# A minibinder against a restriction endonuclease domain-containing protein

The starting design is a minibinder of 86 residues: NLWKRFFSPEDIAFIRHNFRGDKRYLRITFQSSSDSAKGRAEKASQEMNQVLFRLPPKLKDEIIAALQRAVARVMAAKRRRQARRQ

Its target is a restriction endonuclease domain-containing protein from a Dehalococcoidia bacterium: MPVKELRDQRHTGTVAEIAQSRFPYPSEDHPELETLLNDPEPSMSVGEWEGEPLYPDIVVVRRPGQWLEFMAQVETADTMTDEQAEKKWLPFSKMGELLLYVPAGQVQQAKRLCRKHGINYKGIRTWRYRPVWGLTIAEA

In silico complex, binder last:
Amino acid sequence: MPVKELRDQRHTGTVAEIAQSRFPYPSEDHPELETLLNDPEPSMSVGEWEGEPLYPDIVVVRRPGQWLEFMAQVETADTMTDEQAEKKWLPFSKMGELLLYVPAGQVQQAKRLCRKHGINYKGIRTWRYRPVWGLTIAEA
Amino acid sequence: NLWKRFFSPEDIAFIRHNFRGDKRYLRITFQSSSDSAKGRAEKASQEMNQVLFRLPPKLKDEIIAALQRAVARVMAAKRRRQARRQ
Repeated sequence: MPVKELRDQRHTGTVAEIAQSRFPYPSEDHPELETLLNDPEPSMSVGEWEGEPLYPDIVVVRRPGQWLEFMAQVETADTMTDEQAEKKWLPFSKMGELLLYVPAGQVQQAKRLCRKHGINYKGIRTWRYRPVWGLTIAEA
Repeated sequence: NLWKRFFSPEDIAFIRHNFRGDKRYLRITFQSSSDSAKGRAEKASQEMNQVLFRLPPKLKDEIIAALQRAVARVMAAKRRRQARRQ
């Protein structure tokens, strides 16, 4: 399997697991919220930037309507780059509140990229897969 | 004045007070081609998301609820008109 295709499959799986774990909306406590995914396929744009629609990985909206509650973007080690911060994180952060889910050990890189590119984020979380327990998520 | 048809006086006063004259909320249109309450609510949310981002969360919640009530009133009035014509 090509390296890019393997990375895309890992990203898609991680997005789905983070969404199910942290944003299982609608829920009993939040029947008004709904979690939408833009990976593997776009489903809801949060706005436009330089003429292009923006699709954060995870979008949480309030129903009825699509009132943006917040967005979450999931990164892998290979996407923790200036290009990703400039082309995605910055525009997303201008549309609403942005959570960054970065691999374990990448918090300082995420903070460095946000400082460098002037990105205001709602928060940073880490993720990792552990043997036996699967996906785990921690506050940064 | 479209506001008075679809917002209660209490909702109007609350929005005017808390937006401090930000006129972007006045651009909310209820003349969408969509027939559904979902479509009207989605139109309203798209126009308002940028304004709401700048507000404290509690105020955002109250304004969203007021807009949702207004959309529900629009859809109820439309259903009543449709029923009378049949």

All structures and outcomes here are computed, not measured.

The binder lays helices 4 and 5 against the target's Arg62 to Leu68, two strand segments joined by a loop. Binder Ala44, Met48, Leu52, Ile64 and Leu67 gather around target Trp67, while polar side chains hydrogen-bond to the nearby target backbone. Binder Asp61 pairs with target Arg62, and binder Phe53 rests on target Met95 and Gly96.

Each trial mutates the template, the best design so far, and is compared with it. Mutations carry forward only when the variant ranks higher.

## 1. Phe53Pro + Asp61Tyr

Phe53, on helix 4, covers target Met95 and Gly96, and Asp61, on helix 5, forms a salt bridge with target Arg62. Owing to these mutations, the complex is predicted to weaken greatly. No reliable binding pose emerges. Proline may distort the helix, and tyrosine lacks the bridge's negative charge.

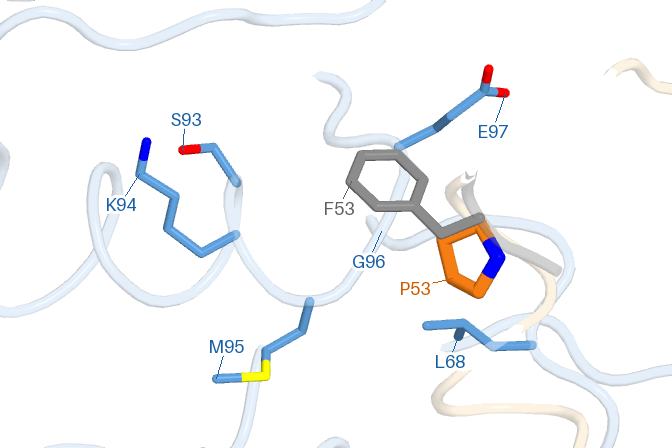
Phe53Pro overlaid on the template pose near target Met95 and Gly96, with the old side chain gray, the new one orange and target residues blue. Throughout, dashed lines are the polar contacts of just the one model drawn; the description keeps to bonds found in a majority of the models.

## 2. Ser45Phe + Asn49Met

On helix 4, Ser45 hydrogen-bonds to the target backbone at Gln66, and Asn49 at Gln66 and Leu68. Our model suggests that the pair of mutations severely hinders recognition of the target. The binder's placement becomes uncertain, perhaps because neither new side chain can replace those bonds.

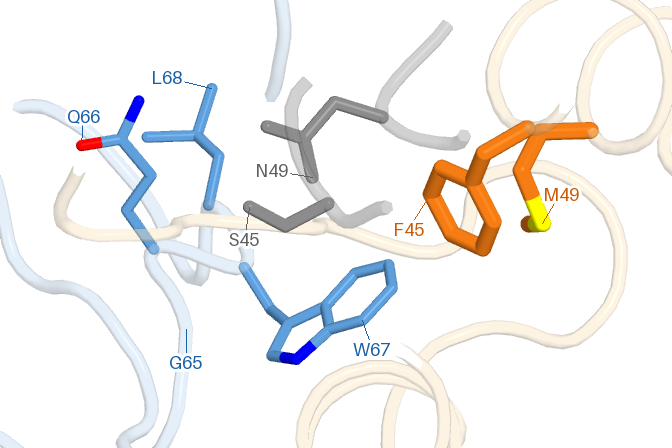
Ser45Phe + Asn49Met overlaid on the template pose, beside target Gly65 to Leu68.

## 3. Ser45Lys + Gln46Phe

Binder Ser45 lies against target Gln66 and Trp67, while its neighbor Gln46 only grazes target Gln66. When these mutations enter the template, predicted binding is sharply weakened. The new contacts cannot be assigned. Losing serine's backbone bond while adding charge and bulk may be too disruptive.

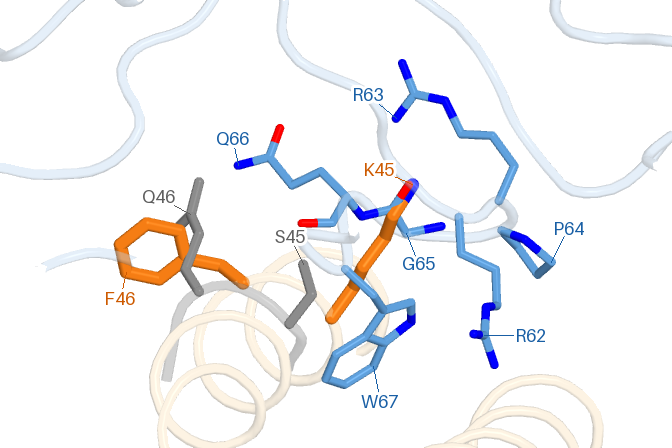
Ser45Lys + Gln46Phe overlaid on the template pose, beside target Arg62 to Trp67.

## 4. Asp61Leu + Gln68Ala

On helix 5, Asp61 pairs with target Arg62, and Gln68 hydrogen-bonds to the backbone of target Arg63 and Pro64. If these mutations were made, binding would be expected to suffer badly. No convincing pose remains, plausibly because nonpolar side chains can supply neither polar link.

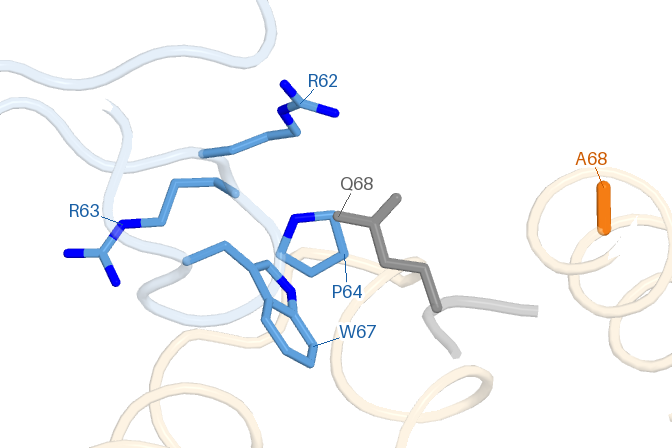
Gln68Ala overlaid on the template pose, near target Arg63 and Pro64.

## 5. Glu42Asp + Lys60Asn

Glu42, on helix 4, leans on target Gly65 and Gln66, and Lys60, on helix 5, bonds to the backbone of target Leu68. If both are mutated, the binder is predicted to bind far worse. Its position is unresolved. Both replacements stay polar but are shorter, so they may fail to reach.

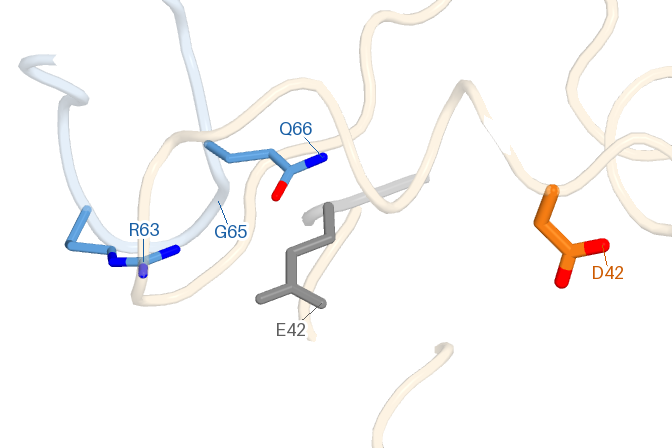
Glu42Asp overlaid on the template pose, near target Gly65 and Gln66.

## 6. Ser32Val + Met75Glu

Neither Ser32, on helix 3, nor Met75, on helix 5, touches the target consistently. Due to these mutations, the modelled interaction is reinforced, and the variant becomes the template. The new residues make no lasting target contact either, and binder Leu52 eases off target Trp67. The contacts do not explain the gain.

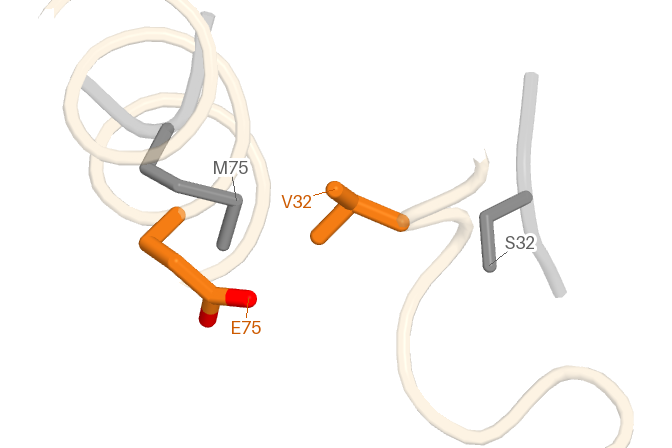
Ser32Val + Met75Glu, with no target residue close enough to draw.

## 7. Gln46His + Leu52Val

In this template, binder Gln46 bonds to the backbone of target Ser45 and lies along target Val46 and Gly47. Leu52, further along helix 4, brushes target Trp67. Owing to these mutations, the computed complex weakens drastically. It has no dependable pose. Histidine's rigid ring may miss the backbone bond, and valine has less reach toward the tryptophan.

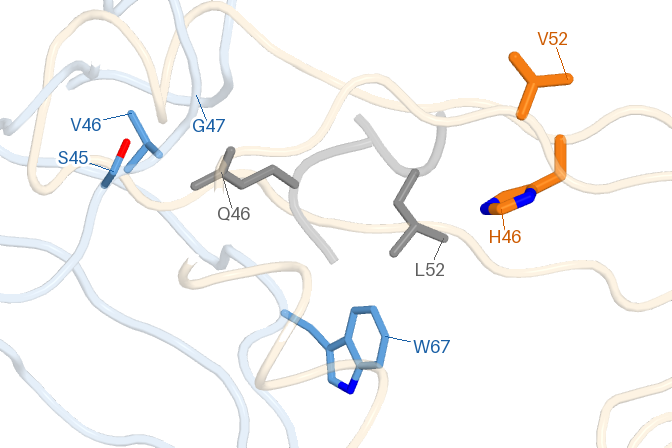
Gln46His + Leu52Val overlaid on the template pose, with target Ser45 to Gly47 and Trp67.

## 8. Glu42Tyr + Lys43His + Gln50Val

Along helix 4, Glu42 skims target Met44 and Gln66, Lys43 forms a salt bridge with target Glu48, and Gln50 meets target Met95. Our model suggests that the three mutations strongly hinder recognition. The resulting contacts are uncertain. Histidine is mostly neutral, so a lost salt bridge is one possible cause.

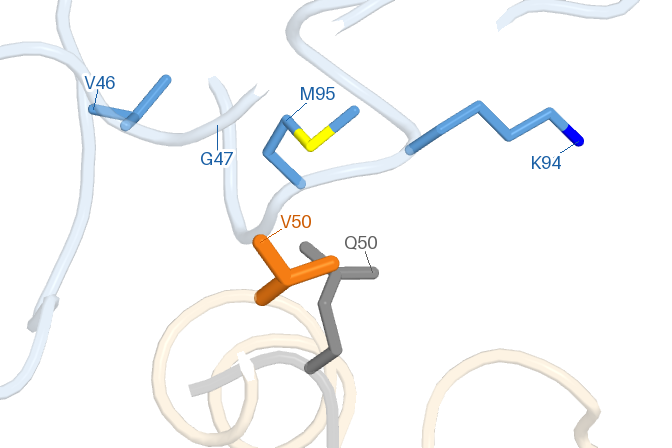
Gln50Val with target Val46, Gly47, Lys94 and Met95.

## 9. Gln50Tyr + Asp61Asn

Binder Gln50 sits against target Met95, and binder Asp61 offsets the charge of target Arg62. When these mutations are introduced, modelled binding is greatly weakened. No clear pose is found. Asparagine keeps aspartate's shape without its charge, which may matter, although tyrosine's bulk could also contribute.

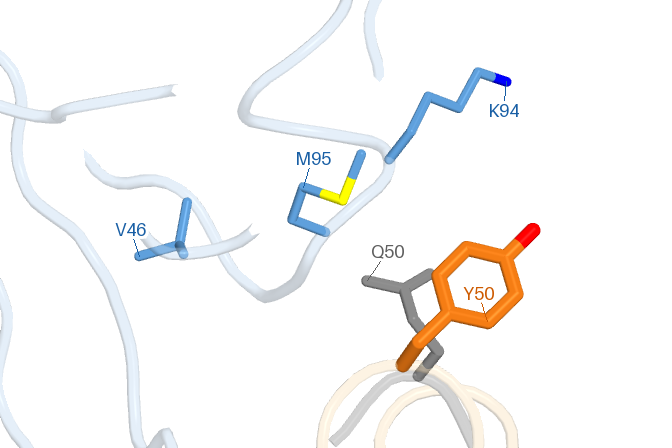
Gln50Tyr with target Val46, Lys94 and Met95.

## 10. Phe53Leu + Asp61Glu

Binder Phe53 now spans target Met95, Gly96 and Glu97, and binder Asp61 still holds target Arg62. If these mutations were made, binding would probably be severely compromised, according to the prediction. The pose is unreliable although hydrophobicity and charge are preserved. This suggests that the flat ring, the exact length of the acid, or both matter.

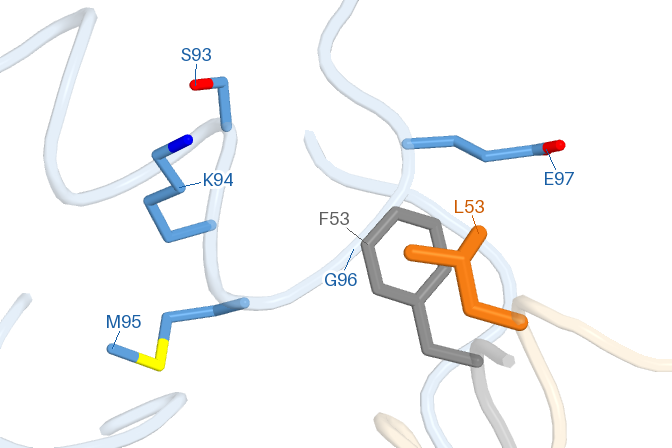
Phe53Leu beside target Ser93 to Glu97.

## 11. Gln46His + Asn49Thr

Both binder amides bond to the target backbone, Gln46 at target Ser45 and Asn49 at target Gln66 and Leu68. If both are replaced, the binder is expected to bind much worse. It finds no settled placement. Asparagine's amide can donate and accept hydrogen bonds along a strand edge, a geometry threonine probably cannot copy.

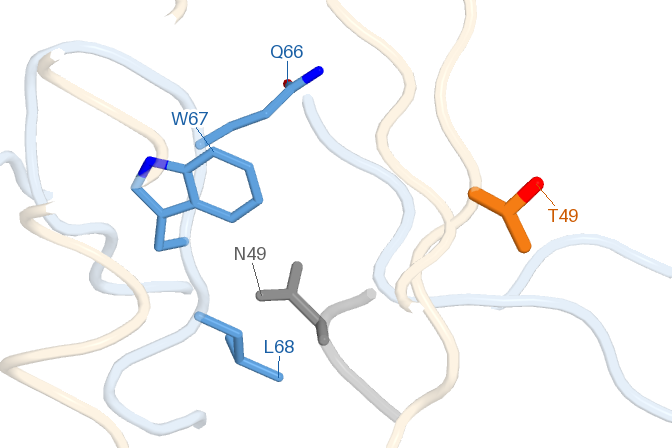
Asn49Thr overlaid on the template pose, beside target Gln66, Trp67 and Leu68.

## 12. Gln50His + Phe53Leu + Lys60Ser

Binder Gln50 and Phe53 share target Met95, while binder Lys60 reaches the backbone of target Leu68. Due to these mutations, the predicted interaction is deeply undermined. No new contacts can be trusted. Leucine may cover the target loop less well, and serine is probably too short for lysine's bond.

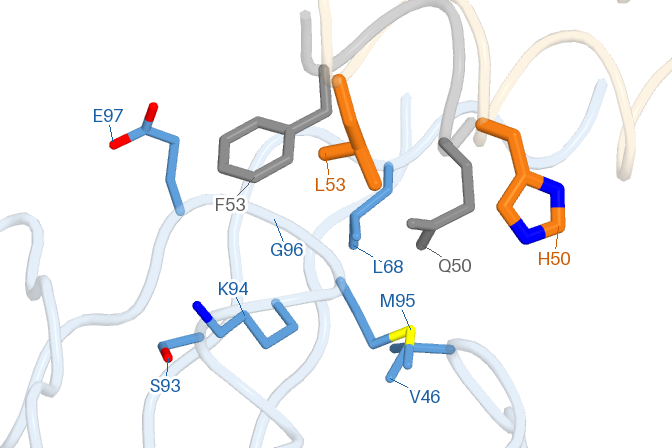
Gln50His + Phe53Leu overlaid on the template pose, near target Ser93 to Glu97.

## 13. Gln46Phe + Gln68Asn

These binder glutamines bond to the backbone of separate target loops, Gln46 at target Ser45 and Gln68 at target Arg63 and Pro64. Owing to their replacement, the complex is predicted to weaken markedly. Its geometry is left in doubt. Phenylalanine has no polar group and asparagine is one carbon shorter than glutamine, so both attachments may be lost.

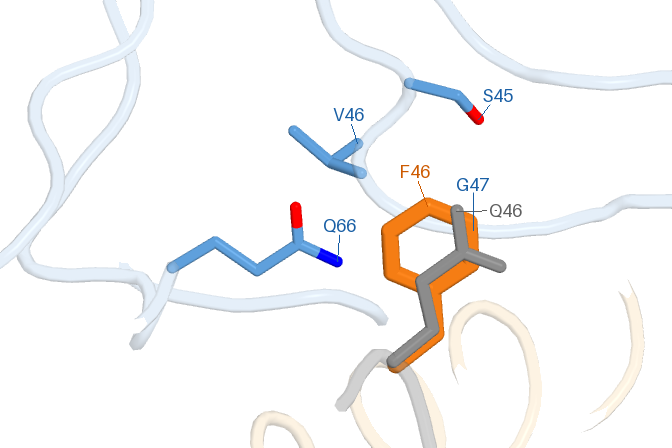
Gln46Phe with target Ser45, Val46, Gly47 and Gln66.

## 14. Ser36Met + Gln82Arg

Ser36, on helix 3, and Gln82, late in helix 5, have no regular partner on the target. Our model suggests that these mutations greatly enhance recognition, and both join the template. Met36 now lies against target Trp67, and binder Leu52 closes back onto the same residue, while Arg82 makes no stable target contact. Fuller burial of the tryptophan by a flexible, nonpolar side chain is the likely reason, though Ser36Met is not tested alone.

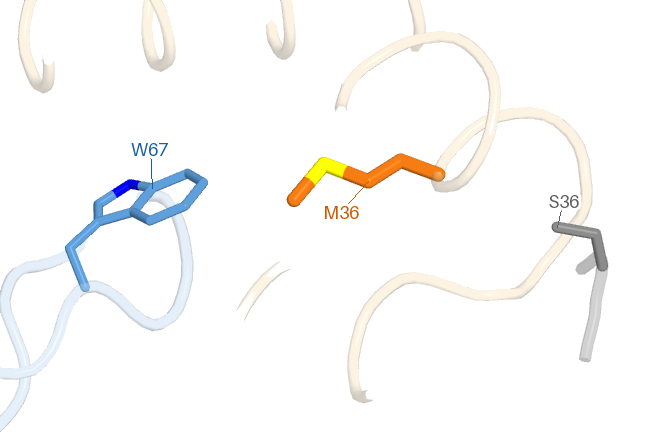
Ser36Met beside target Trp67, with the previous binder overlaid on the new pose.

## 15. Ser45Leu + Asn49Leu

Binder Ser45 now only grazes target Gln66 and Trp67, whereas binder Asn49 keeps its backbone bonds to target Gln66 and Leu68. When the leucines enter the template, computed binding is far weaker. No credible pose results. Leucine is near asparagine in size but cannot make those bonds, and may leave buried backbone groups unpaired.

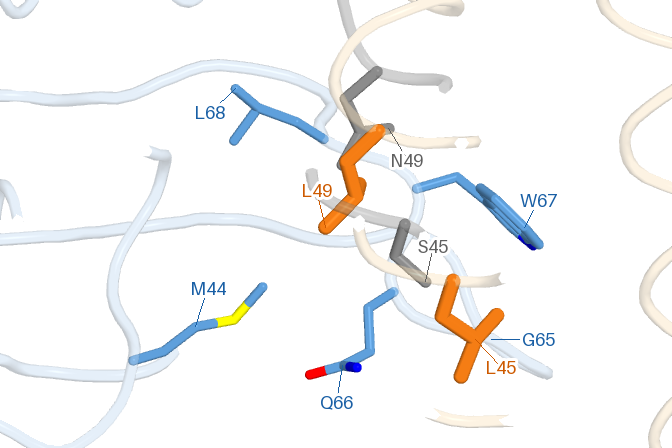
Ser45Leu + Asn49Leu overlaid on the template pose, with target Met44 and Gly65 to Leu68.

## 16. Ser33Ile + Ala41Ser + Ser45Met

Ser33, on helix 3, has no persistent target contact. On helix 4, Ala41 brushes target Gln66, and Ser45 brushes target Gln66 and Trp67. If these mutations were made, binding would be expected to improve, so all three carry forward. Met45 stretches across target Gly65, Gln66 and Trp67, and binder Gln68 gains packing against target Arg63. Neither Ile33 nor Ser41 engages the target steadily. Methionine plausibly fills space that serine left open, but its share of the gain is not isolated.

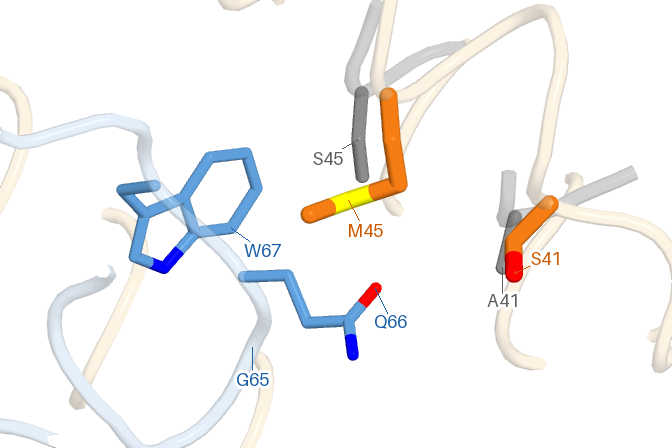
Ala41Ser + Ser45Met beside target Gly65, Gln66 and Trp67.

## 17. Gln68Tyr + Ala72Gln

Binder Gln68 bonds to the backbone of target Arg63 and nestles against target Arg63 and Pro64. Ala72, a helical turn away, just reaches that proline. If these mutations are made, the binder is predicted to bind far worse. Its placement is unclear. The larger side chains may crowd the loop and break the backbone bond.

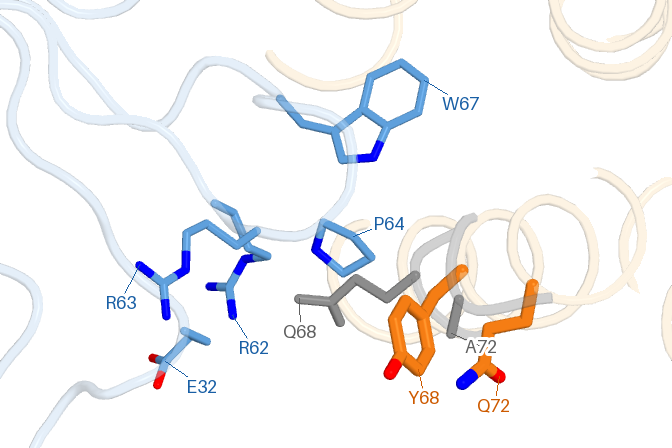
Gln68Tyr + Ala72Gln with target Glu32, Arg62 to Pro64 and Trp67.

## 18. Lys43Arg + Met45Lys

Binder Lys43 pairs with target Glu48, and binder Met45 covers target Gly65 to Trp67. Due to these mutations, the modelled interaction is undermined, and the template stands. Arg43 loses the salt bridge despite keeping the charge. Lys45 trades methionine's packing for a hydrogen bond to target Gln66, and binder Gln46 loses its bond to the backbone of target Ser45. The new bond apparently does not repay these losses.

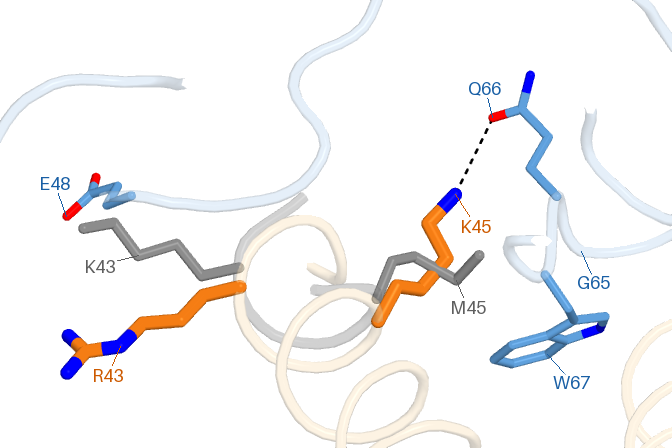
Lys43Arg + Met45Lys with target Glu48 and Gly65 to Trp67.

## The best design and what the target wants

The best design comes from trial 16: NLWKRFFSPEDIAFIRHNFRGDKRYLRITFQVISDMAKGRSEKAMQEMNQVLFRLPPKLKDEIIAALQRAVARVEAAKRRRRARRQ

It carries Ser32Val + Ser33Ile + Ser36Met + Ala41Ser + Ser45Met + Met75Glu + Gln82Arg. It ranks far above the start, and its interface is predicted with confidence.

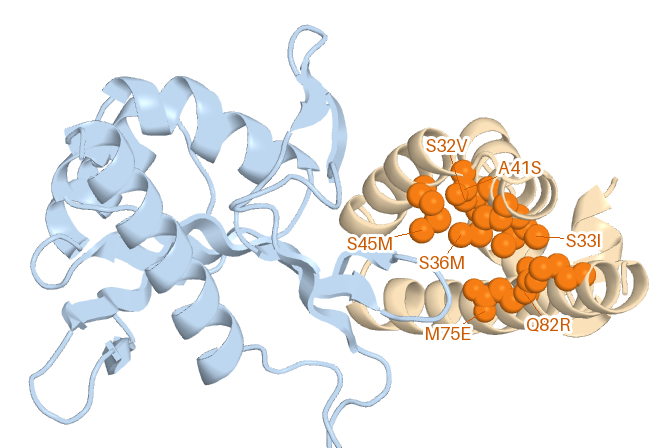
The whole final complex, with the target pale blue, the binder pale orange and side chains that differ from the start as orange spheres.

The predictions favor a nonpolar pocket around target Trp67, built from binder Val32, Met36, Met45, Met48, Leu52, Ile64 and Leu67. Two of the improved variants add methionine to this pocket where a serine made little or no contact.

Around the pocket, they favor amides that bond to the target backbone, namely binder Gln46, Asn49 and Gln68. They also favor binder Asp61 opposite target Arg62, binder Lys43 opposite target Glu48, and the aromatic ring of binder Phe53 over target Met95 to Glu97.

They disfavor swapping those amides for hydrophobic or ring-bearing side chains, shortening binder Lys60, and placing lysine at binder position 45. Even the conservative Asp61Glu, Gln68Asn, Phe53Leu and Lys43Arg appear only in lower-ranked variants. Because every trial combines mutations, these preferences for individual positions remain inferences.